A binder for this site on the bacterial acetolactate synthase small subunit must deal with two kinds of chemistry at once. A helix and a neighbouring strand present hydrocarbon side chains that water solvates poorly, while nearby arginines, an aspartate and exposed backbone groups need polar partners. Covering the first kind of surface can easily strand the second. The binder here is a nanobody, numbered sequentially along its chain, as is the target. All structures are computed rather than measured, and each change in binding reflects how a predictive model scores that variant's interface.

Target sequence: MSAARPAPAADPIGTHAISVFVNNKPGVLVRVALVFARRGFNIESLVVSPGVEDRFSRMTITCSGRRDDLVQVVKQVAKLIDVVHAIDHTRA

Starting nanobody: QVQLQESGGGLVQPGGSLRLSCAASGRITDDYAVSWFRQAPGKEREFVAVAIWKYNLRFYADSVQGRFTVSRDDAKNTVYLQMNSLKPEDTAVYYCAILDINDEDINNVYWGQGTQVTVSS

Modelled complex:
């Protein structure tokens, strides 16, 4: 029953940084934000910067939430139409 | 379908302020997101700002962060873009766009006709 080493801990609330590269369209920008909001993440900041080419944008998102939930959010975001890719910077 | 009309553009000096309006023909509920894009001559349309009312989210392009603010007046069925500390680089035609956050079709975005903002000495 009791172990000398710690058991895997429940995934605590942490702060995360995500980059999402998108085609610069209102639909995808809103849809990315909704994936976070609908899963109950507290979006602490969200800034949109132009990409190298004008048709792309980079969404830089900082948020708080559970690590396991973030993994699912990133997977869901990556599947959206007009998302080029999503990068979780929390674990460099 | 919802029709949008922007207004409030004009000529303003650097450092000045303008408030753009986006009036909708249909009721804008919390199930809509309202965004602002702009297009300078010879450039692609670029994101400026968006509000998602249901989740109390507002986010901005880095170039306008801290200078522009999105708000709304439900009684007038109107969304506003307050633009402060304007720079010549903000010169563009500004468009509002609305979409239903529950609509799965990403292409169902309704655009206004645009209003010209010119920031010049």
């Amino acid at each position: 029953m009791s172990a000398a080493r710690p058991a895997p801990a429940a995934d605590p609330i942490g702060t995360h940084a995500i980059s999402v590269f998108v085609n610069n369209k209102p639909g995808v920008l809103v849809r990315v934000a909704l994936v976070f909001a609908r899963r109950g993440f507290n979006i602490e900041s969200l800034v949109v910067s132009p990409g190298v080419e004008d048709r792309f944008s980079r969404m830089t998102i900082t948020c708080s939430g559970r690590r396991d939930d973030l993994v699912q959010v990133v997977k869901q975001v990556a599947k959206l139409i007009d998302v080029v890719h999503a990068i979780d910077h929390t674990r460099a | 379908q919802v029709q949008l009309q922007e207004s409030g553009g004009g000529l303003v000096q650097p450092g000045g302020s303008l408030r753009l309006s986006c009036a909708a023909s249909g009721r804008i509920t919390d199930d809509y997101a309202v965004s602002w894009f702009r297009q300078a001559p010879g450039k692609e349309r670029e994101f400026v700002a968006v509000a998602i009312w249901k989740y109390n989210l507002r986010f901005y392009a880095d170039s306008v962060q801290g200078r522009f603010t999105v708000s709304r007046d439900d009684a007038k069925n109107t969304v506003y873009l307050q633009m402060n500390s304007l720079k010549p680089e903000d010169t563009a035609v500004y468009y509002c766009a609305i979409l239903d956050i529950n609509d799965e079709d990403i292409n169902n975005v309704y655009w206004g006709q645009g209003t010209q903002v010119t920031v010049s000495s």

In the starting model, the nanobody's CDR2 and adjacent framework lie against the target's helix and the strand around Val48. CDR3 covers the target's Pro26 and reaches Arg31 and Arg38. Each step makes one or two substitutions in the running best, which is initially this design.

The first step, F59R in CDR2, is predicted to diminish binding sharply. The binder's Phe59 rests among the target's Ala33, Leu46, Val48 and Met59, where helix meets strand. With arginine, the model finds no reliable arrangement of the complex. A likely reason is that this nonpolar patch offers a charged group nothing in return for the water it must shed.

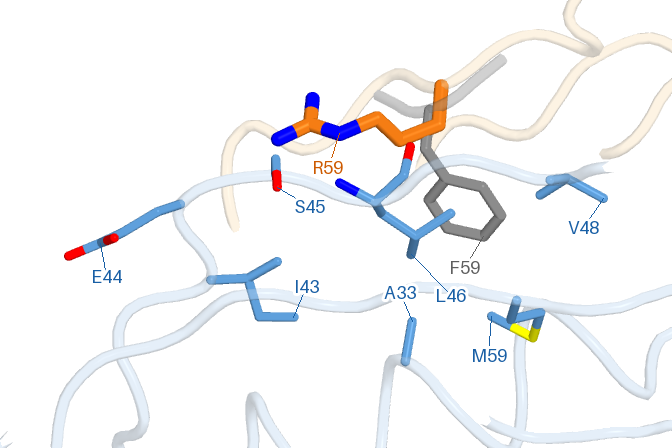
F59R beside target Ala33, Leu46, Val48 and Met59, with the old side chain gray, the new one orange and target residues blue. Throughout, dashed lines are the polar contacts of just the one model drawn; the text goes by what most predictions agree on, which may be fewer bonds.

L99V in CDR3 is predicted to be tolerated, leaving the running best unchanged. Leucine touches the target's Pro26 and Val30, whereas the shorter valine reaches only Pro26. A hydrogen bond from the binder's Asn102 to target Arg38 also disappears, so neither lost contact seems essential.

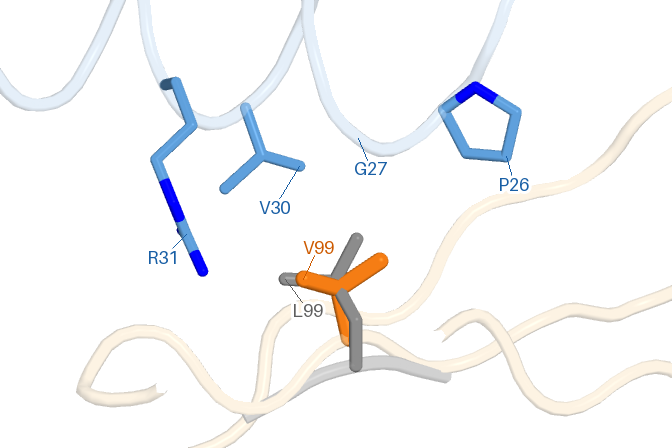
L99V with target Pro26, Gly27, Val30 and Arg31.

Together, I52W and D105E are expected to reduce affinity severely. Ile52 in CDR2 lies against the target helix at Val30 and Leu34, while Asp105 in CDR3 only grazes target Arg31. The variant cannot be placed on the target with confidence. Crowding by the large indole ring is plausible, but the pair does not isolate it.

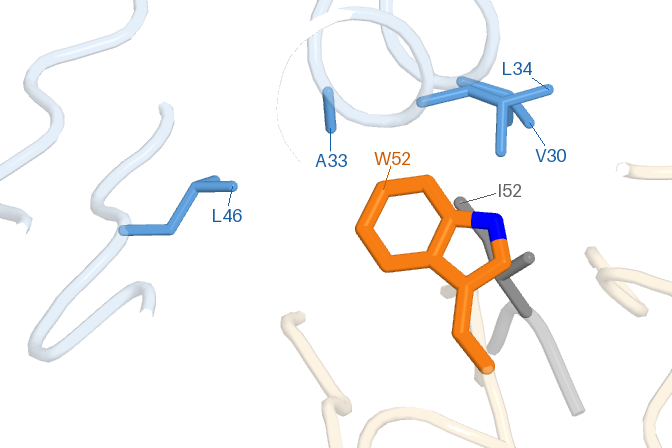
I52W with target Val30, Ala33, Leu34 and Leu46.

The pair N56R and N107D is about level by the score and is not kept. Neither of these binder asparagines has a persistent contact, and Arg56 gains none. Asp107 in CDR3 comes near the like charge of target Asp82, with no evident net penalty, perhaps because water screens the two carboxylates.

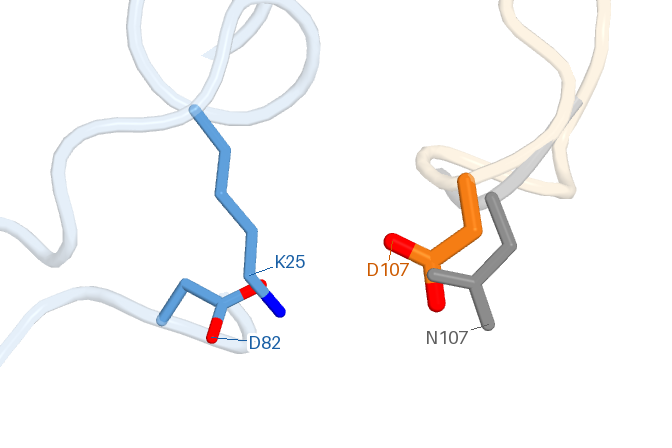
N107D with target Lys25 and Asp82.

V109I in CDR3 is predicted to leave binding essentially unchanged and is set aside. Both side chains touch the target's Pro26. The binder's Leu99 loses its own contact with that proline, and Asn102 its bond to target Arg38. The extra carbon finds no new partner.

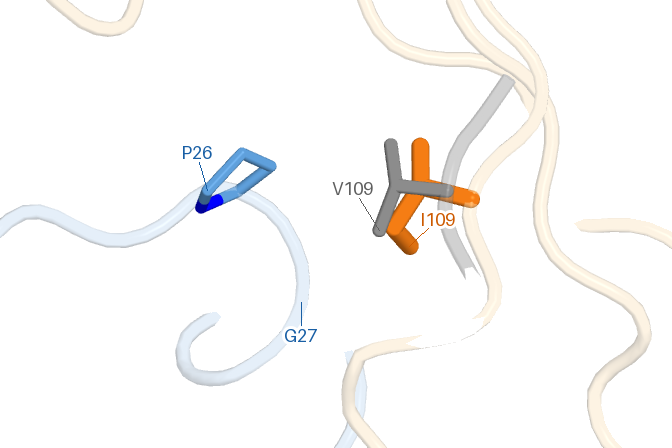
V109I with target Pro26 and Gly27.

With I52P, the nanobody is predicted to bind far more weakly. Proline keeps the contact with target Leu34 but loses Val30. The disturbance spreads through CDR2: Leu57 leaves target Ile43, and Phe59 moves toward that residue, giving up target Val48 and Met59. Proline's constrained backbone may distort the segment that positions these side chains.

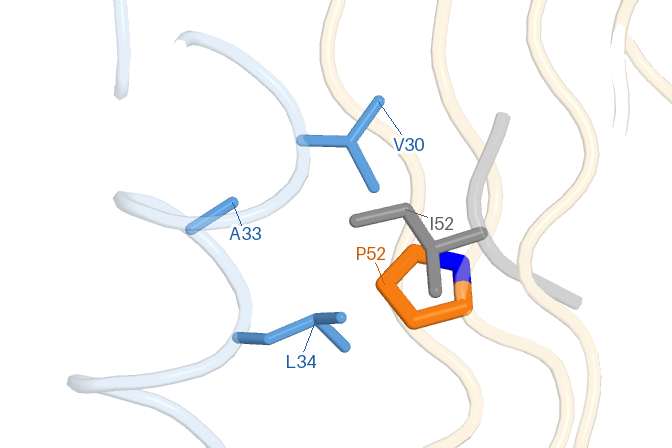
I52P with target Val30, Ala33 and Leu34.

Combining L57A and I106W gives a design that is inferior by the score. In CDR2, Leu57 touches target Ile43, whereas alanine meets target Ala37. In CDR3, Ile106 touches target Gly27 and Ile81, whereas tryptophan spreads over Arg31, Leu80 and Ile81. Framework contacts shift too, with the binder's Phe47 exchanging target Val48 for Leu46. The nanobody seems to sit differently, and either substitution could be responsible.

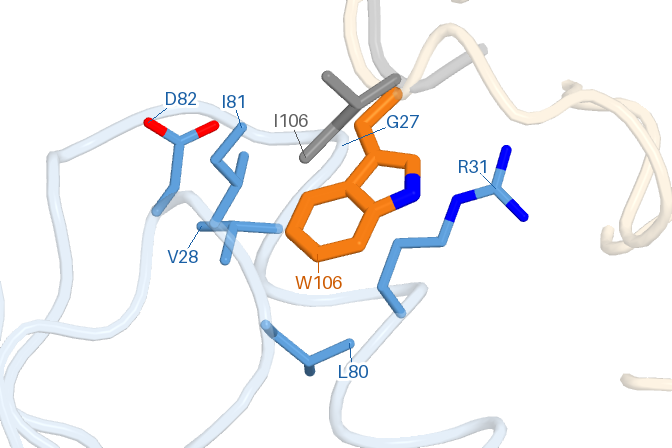
I106W with target Gly27, Arg31, Leu80 and Ile81.

I106P is predicted to be tolerated, without displacing the running best. Proline trades isoleucine's contacts with target Gly27 and Ile81 for one with Arg31, and the binder's Asn102 again releases target Arg38. This part of CDR3 apparently accommodates a backbone constraint that position 52 does not.

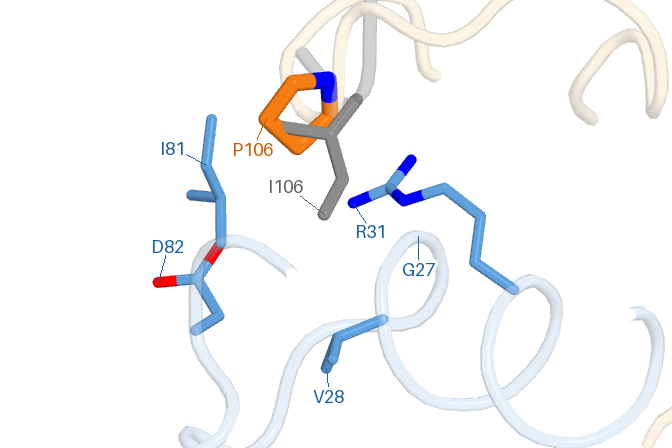
I106P with target Gly27, Arg31 and Ile81.

Y55R with F59I is predicted to be highly damaging. Tyr55 in CDR2 covers target Leu34 and Ala37, while arginine lies against Ala37 and Arg38, bringing two positive charges together. Isoleucine at binder position 59 retains only target Leu46 from phenylalanine's patch. Repulsion and reduced nonpolar coverage may both contribute.

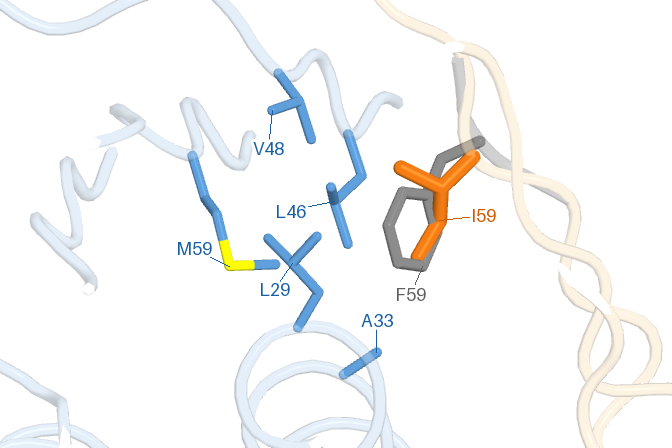
F59I with target Leu29, Ala33, Leu46, Val48 and Met59.

Y55S is expected to have little effect on affinity and is not carried forward. Serine scarcely reaches target Leu34 and Ala37, and the backbone hydrogen bond between the binder's Ile101 and target Arg38 is lost. The tyrosine ring thus appears dispensable, so its removal alone is unlikely to explain the preceding step.

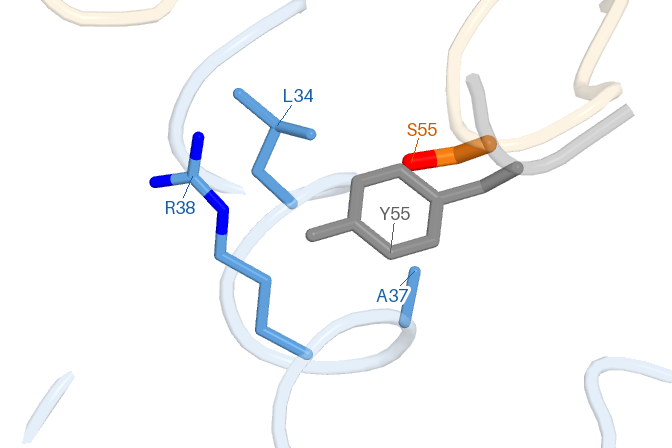
Y55S with target Leu34, Ala37 and Arg38.

S35Q in CDR1 is predicted to boost binding, and the variant becomes the running best. Serine is only marginally in contact with target Pro26. Glutamine hydrogen-bonds to that residue's backbone and also lies against target Val30. Its length probably lets it satisfy a polar group while covering nonpolar surface. The gain comes even though the binder's Leu99 leaves target Pro26 and Asn102 leaves target Arg38.

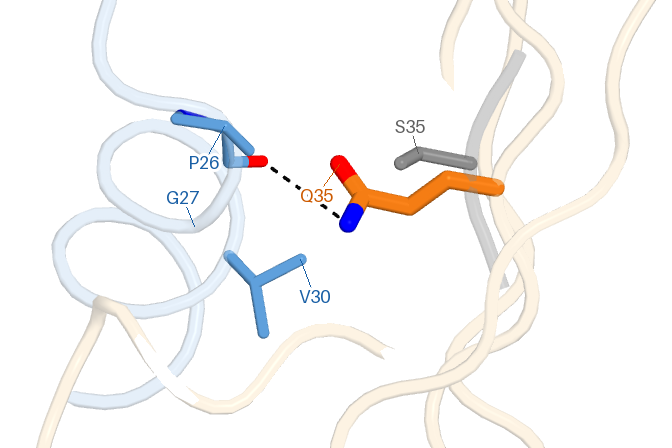
S35Q with target Pro26, Gly27 and Val30.

On this new background, I52V and I101Y together are expected to reduce affinity. The shorter Val52 only brushes target Val30 and Leu34. In CDR3, Ile101 touches target Leu34 and uses its backbone to hydrogen-bond with Arg31 and Arg38, but tyrosine keeps only the Leu34 contact. The binder's Asn102 regains its bond to Arg38, which apparently does not compensate. The cost cannot be divided between the substitutions.

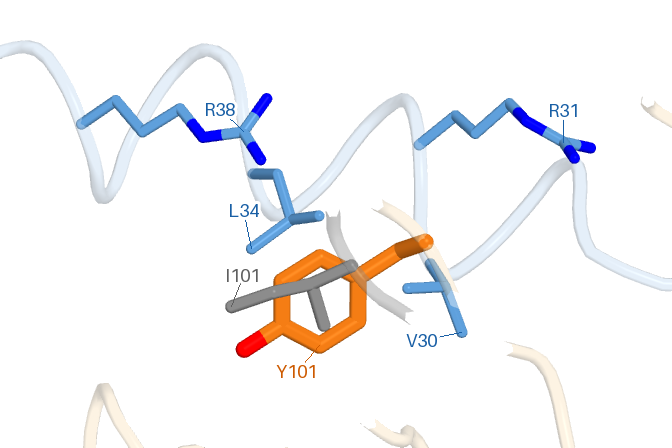
I101Y with target Val30, Arg31, Leu34 and Arg38.

A33V with D105N is superior by the score, and both substitutions join Gln35 in the running best. Valine at binder position 33, in CDR1, touches target Val30 as alanine does, while Asn105 remains as peripheral to target Arg31 as the aspartate. The binder's Asp100 gains a backbone hydrogen bond to Arg31, and Ile52 loses contact with Val30. Valine may fill the space by Val30 better, or the neutral amide may let CDR3 settle, but the contacts do not decide between them.

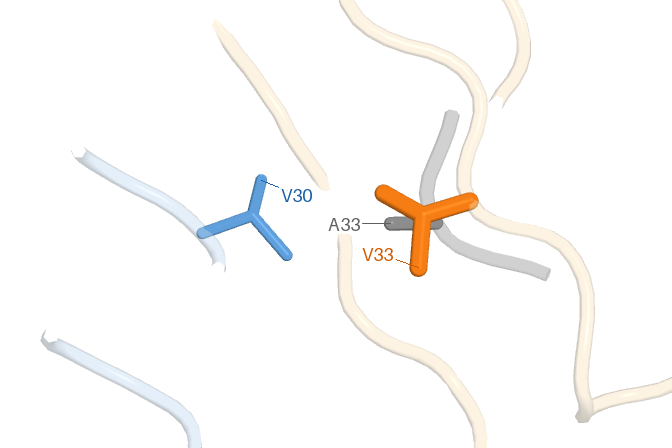
A33V with target Val30.

The variant carrying Q35L and F59I is predicted to bind much more weakly. Leucine touches target Pro26 but lacks glutamine's hydrogen bond and its contact with Val30. The binder's Phe59, which now spans target Leu29, Ala33, Leu46 and Val48, gives way to an isoleucine that again reaches only Leu46. The backbone bonds from the binder's Asp100 and Ile101 to the target arginines also vanish. Both pairs containing F59I fare badly, which implicates it without isolating it.

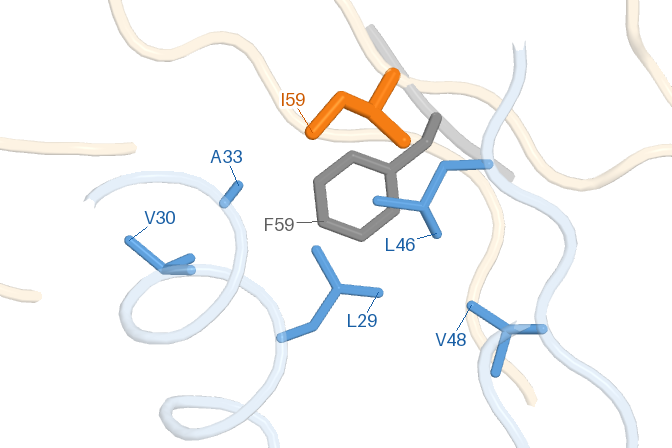
F59I with target Leu29, Ala33, Leu46 and Val48.

D100Y and I101P in CDR3 are predicted to diminish binding greatly. Tyr100 has no lasting contact in place of aspartate's backbone bond to target Arg31. Pro101 still touches target Leu34 but bonds to neither Arg31 nor Arg38, and the binder's Gln35 loses its bond to target Pro26. Side chains influence backbone conformation, so either substitution may turn the loop away from its polar partners.

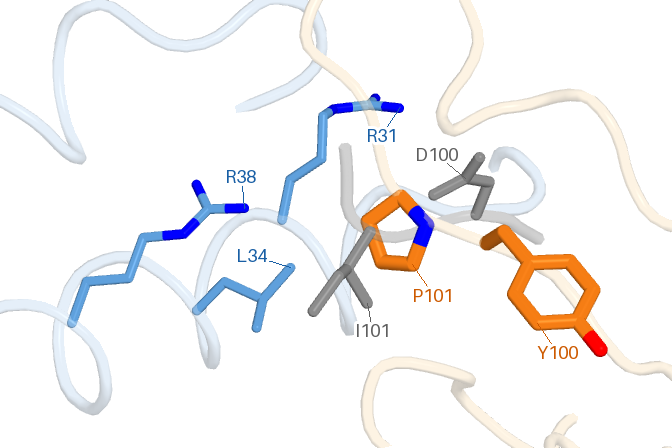
I101P and D100Y with target Arg31, Leu34 and Arg38.

F59K with L99T is predicted to be severely damaging. The binder's Phe59 covers the nonpolar patch between helix and strand, and Leu99 touches target Val30, but the variant yields no dependable complex from which to read new contacts. The result echoes F59R and fits a penalty for burying charge, although threonine may add to it.

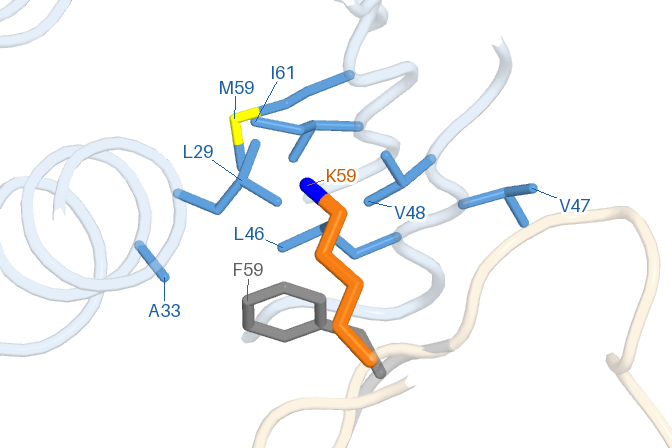
F59K, laid onto the earlier design's pose, with target Leu29, Ala33, Leu46 and Val48.

The reversion Q35S is expected to reduce affinity, so glutamine stays. Serine loses both the hydrogen bond to the backbone of target Pro26 and the contact with Val30. A regained backbone bond between the binder's Arg45 and target Asn24 does not offset this, nor does Phe59's renewed contact with target Met59. Glutamine is therefore favored over serine both with and without Val33 and Asn105.

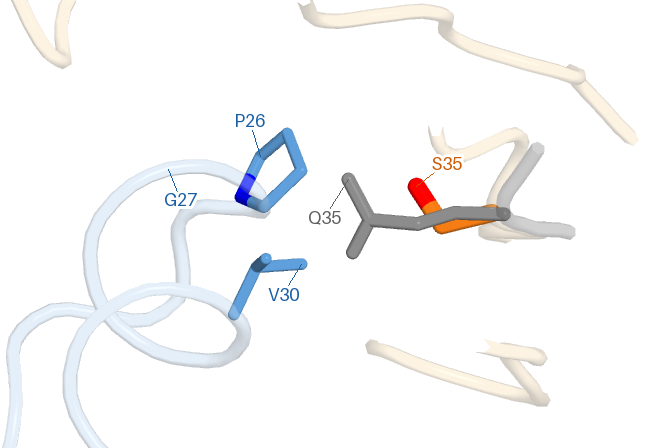
Q35S with target Pro26, Gly27 and Val30.

The best design overall carries A33V, S35Q and D105N. It is predicted to bind more tightly than the starting nanobody, and its interface is modelled with confidence.

Final nanobody: QVQLQESGGGLVQPGGSLRLSCAASGRITDDYVVQWFRQAPGKEREFVAVAIWKYNLRFYADSVQGRFTVSRDDAKNTVYLQMNSLKPEDTAVYYCAILDINDENINNVYWGQGTQVTVSS

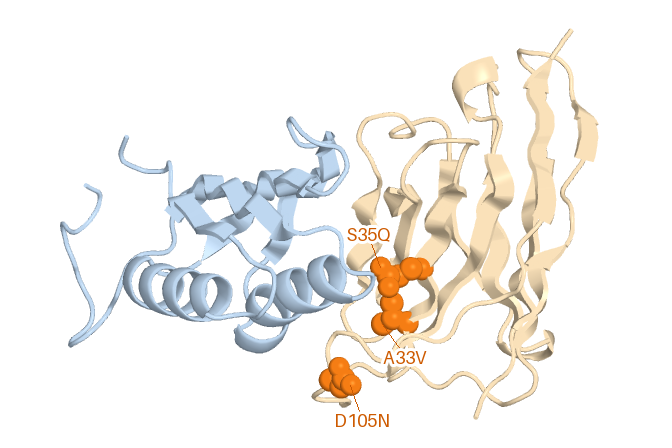
The final complex, with the target pale blue, the binder pale orange and the side chains that differ from the start as orange spheres.

For this target, the predictions favor a nonpolar core supported by well-placed hydrogen bonds. Binder position 59 is best served by phenylalanine, spread across target Leu29, Ala33, Leu46 and Val48, and position 52 by isoleucine against Leu34. Position 35 favors glutamine, long enough to bond to the backbone of target Pro26 while touching Val30. Valine at binder position 33 and asparagine at 105 are favored as a pair.

The best model also retains backbone bonds from the binder's Tyr60 and Asp62 to target Val48, and from the CDR3 stretch around Asp100 and Ile101 to the target arginines. Binder positions 55, 99, 106 and 109 each accept at least one alternative, with no predicted gain. The predictions argue most clearly against positive charge at binder position 59, proline at 52 and shortening Gln35 to serine. On the weaker evidence of paired substitutions, they also discourage isoleucine at 59, resizing Ile52 and replacements that break the backbone bonds at 100 and 101.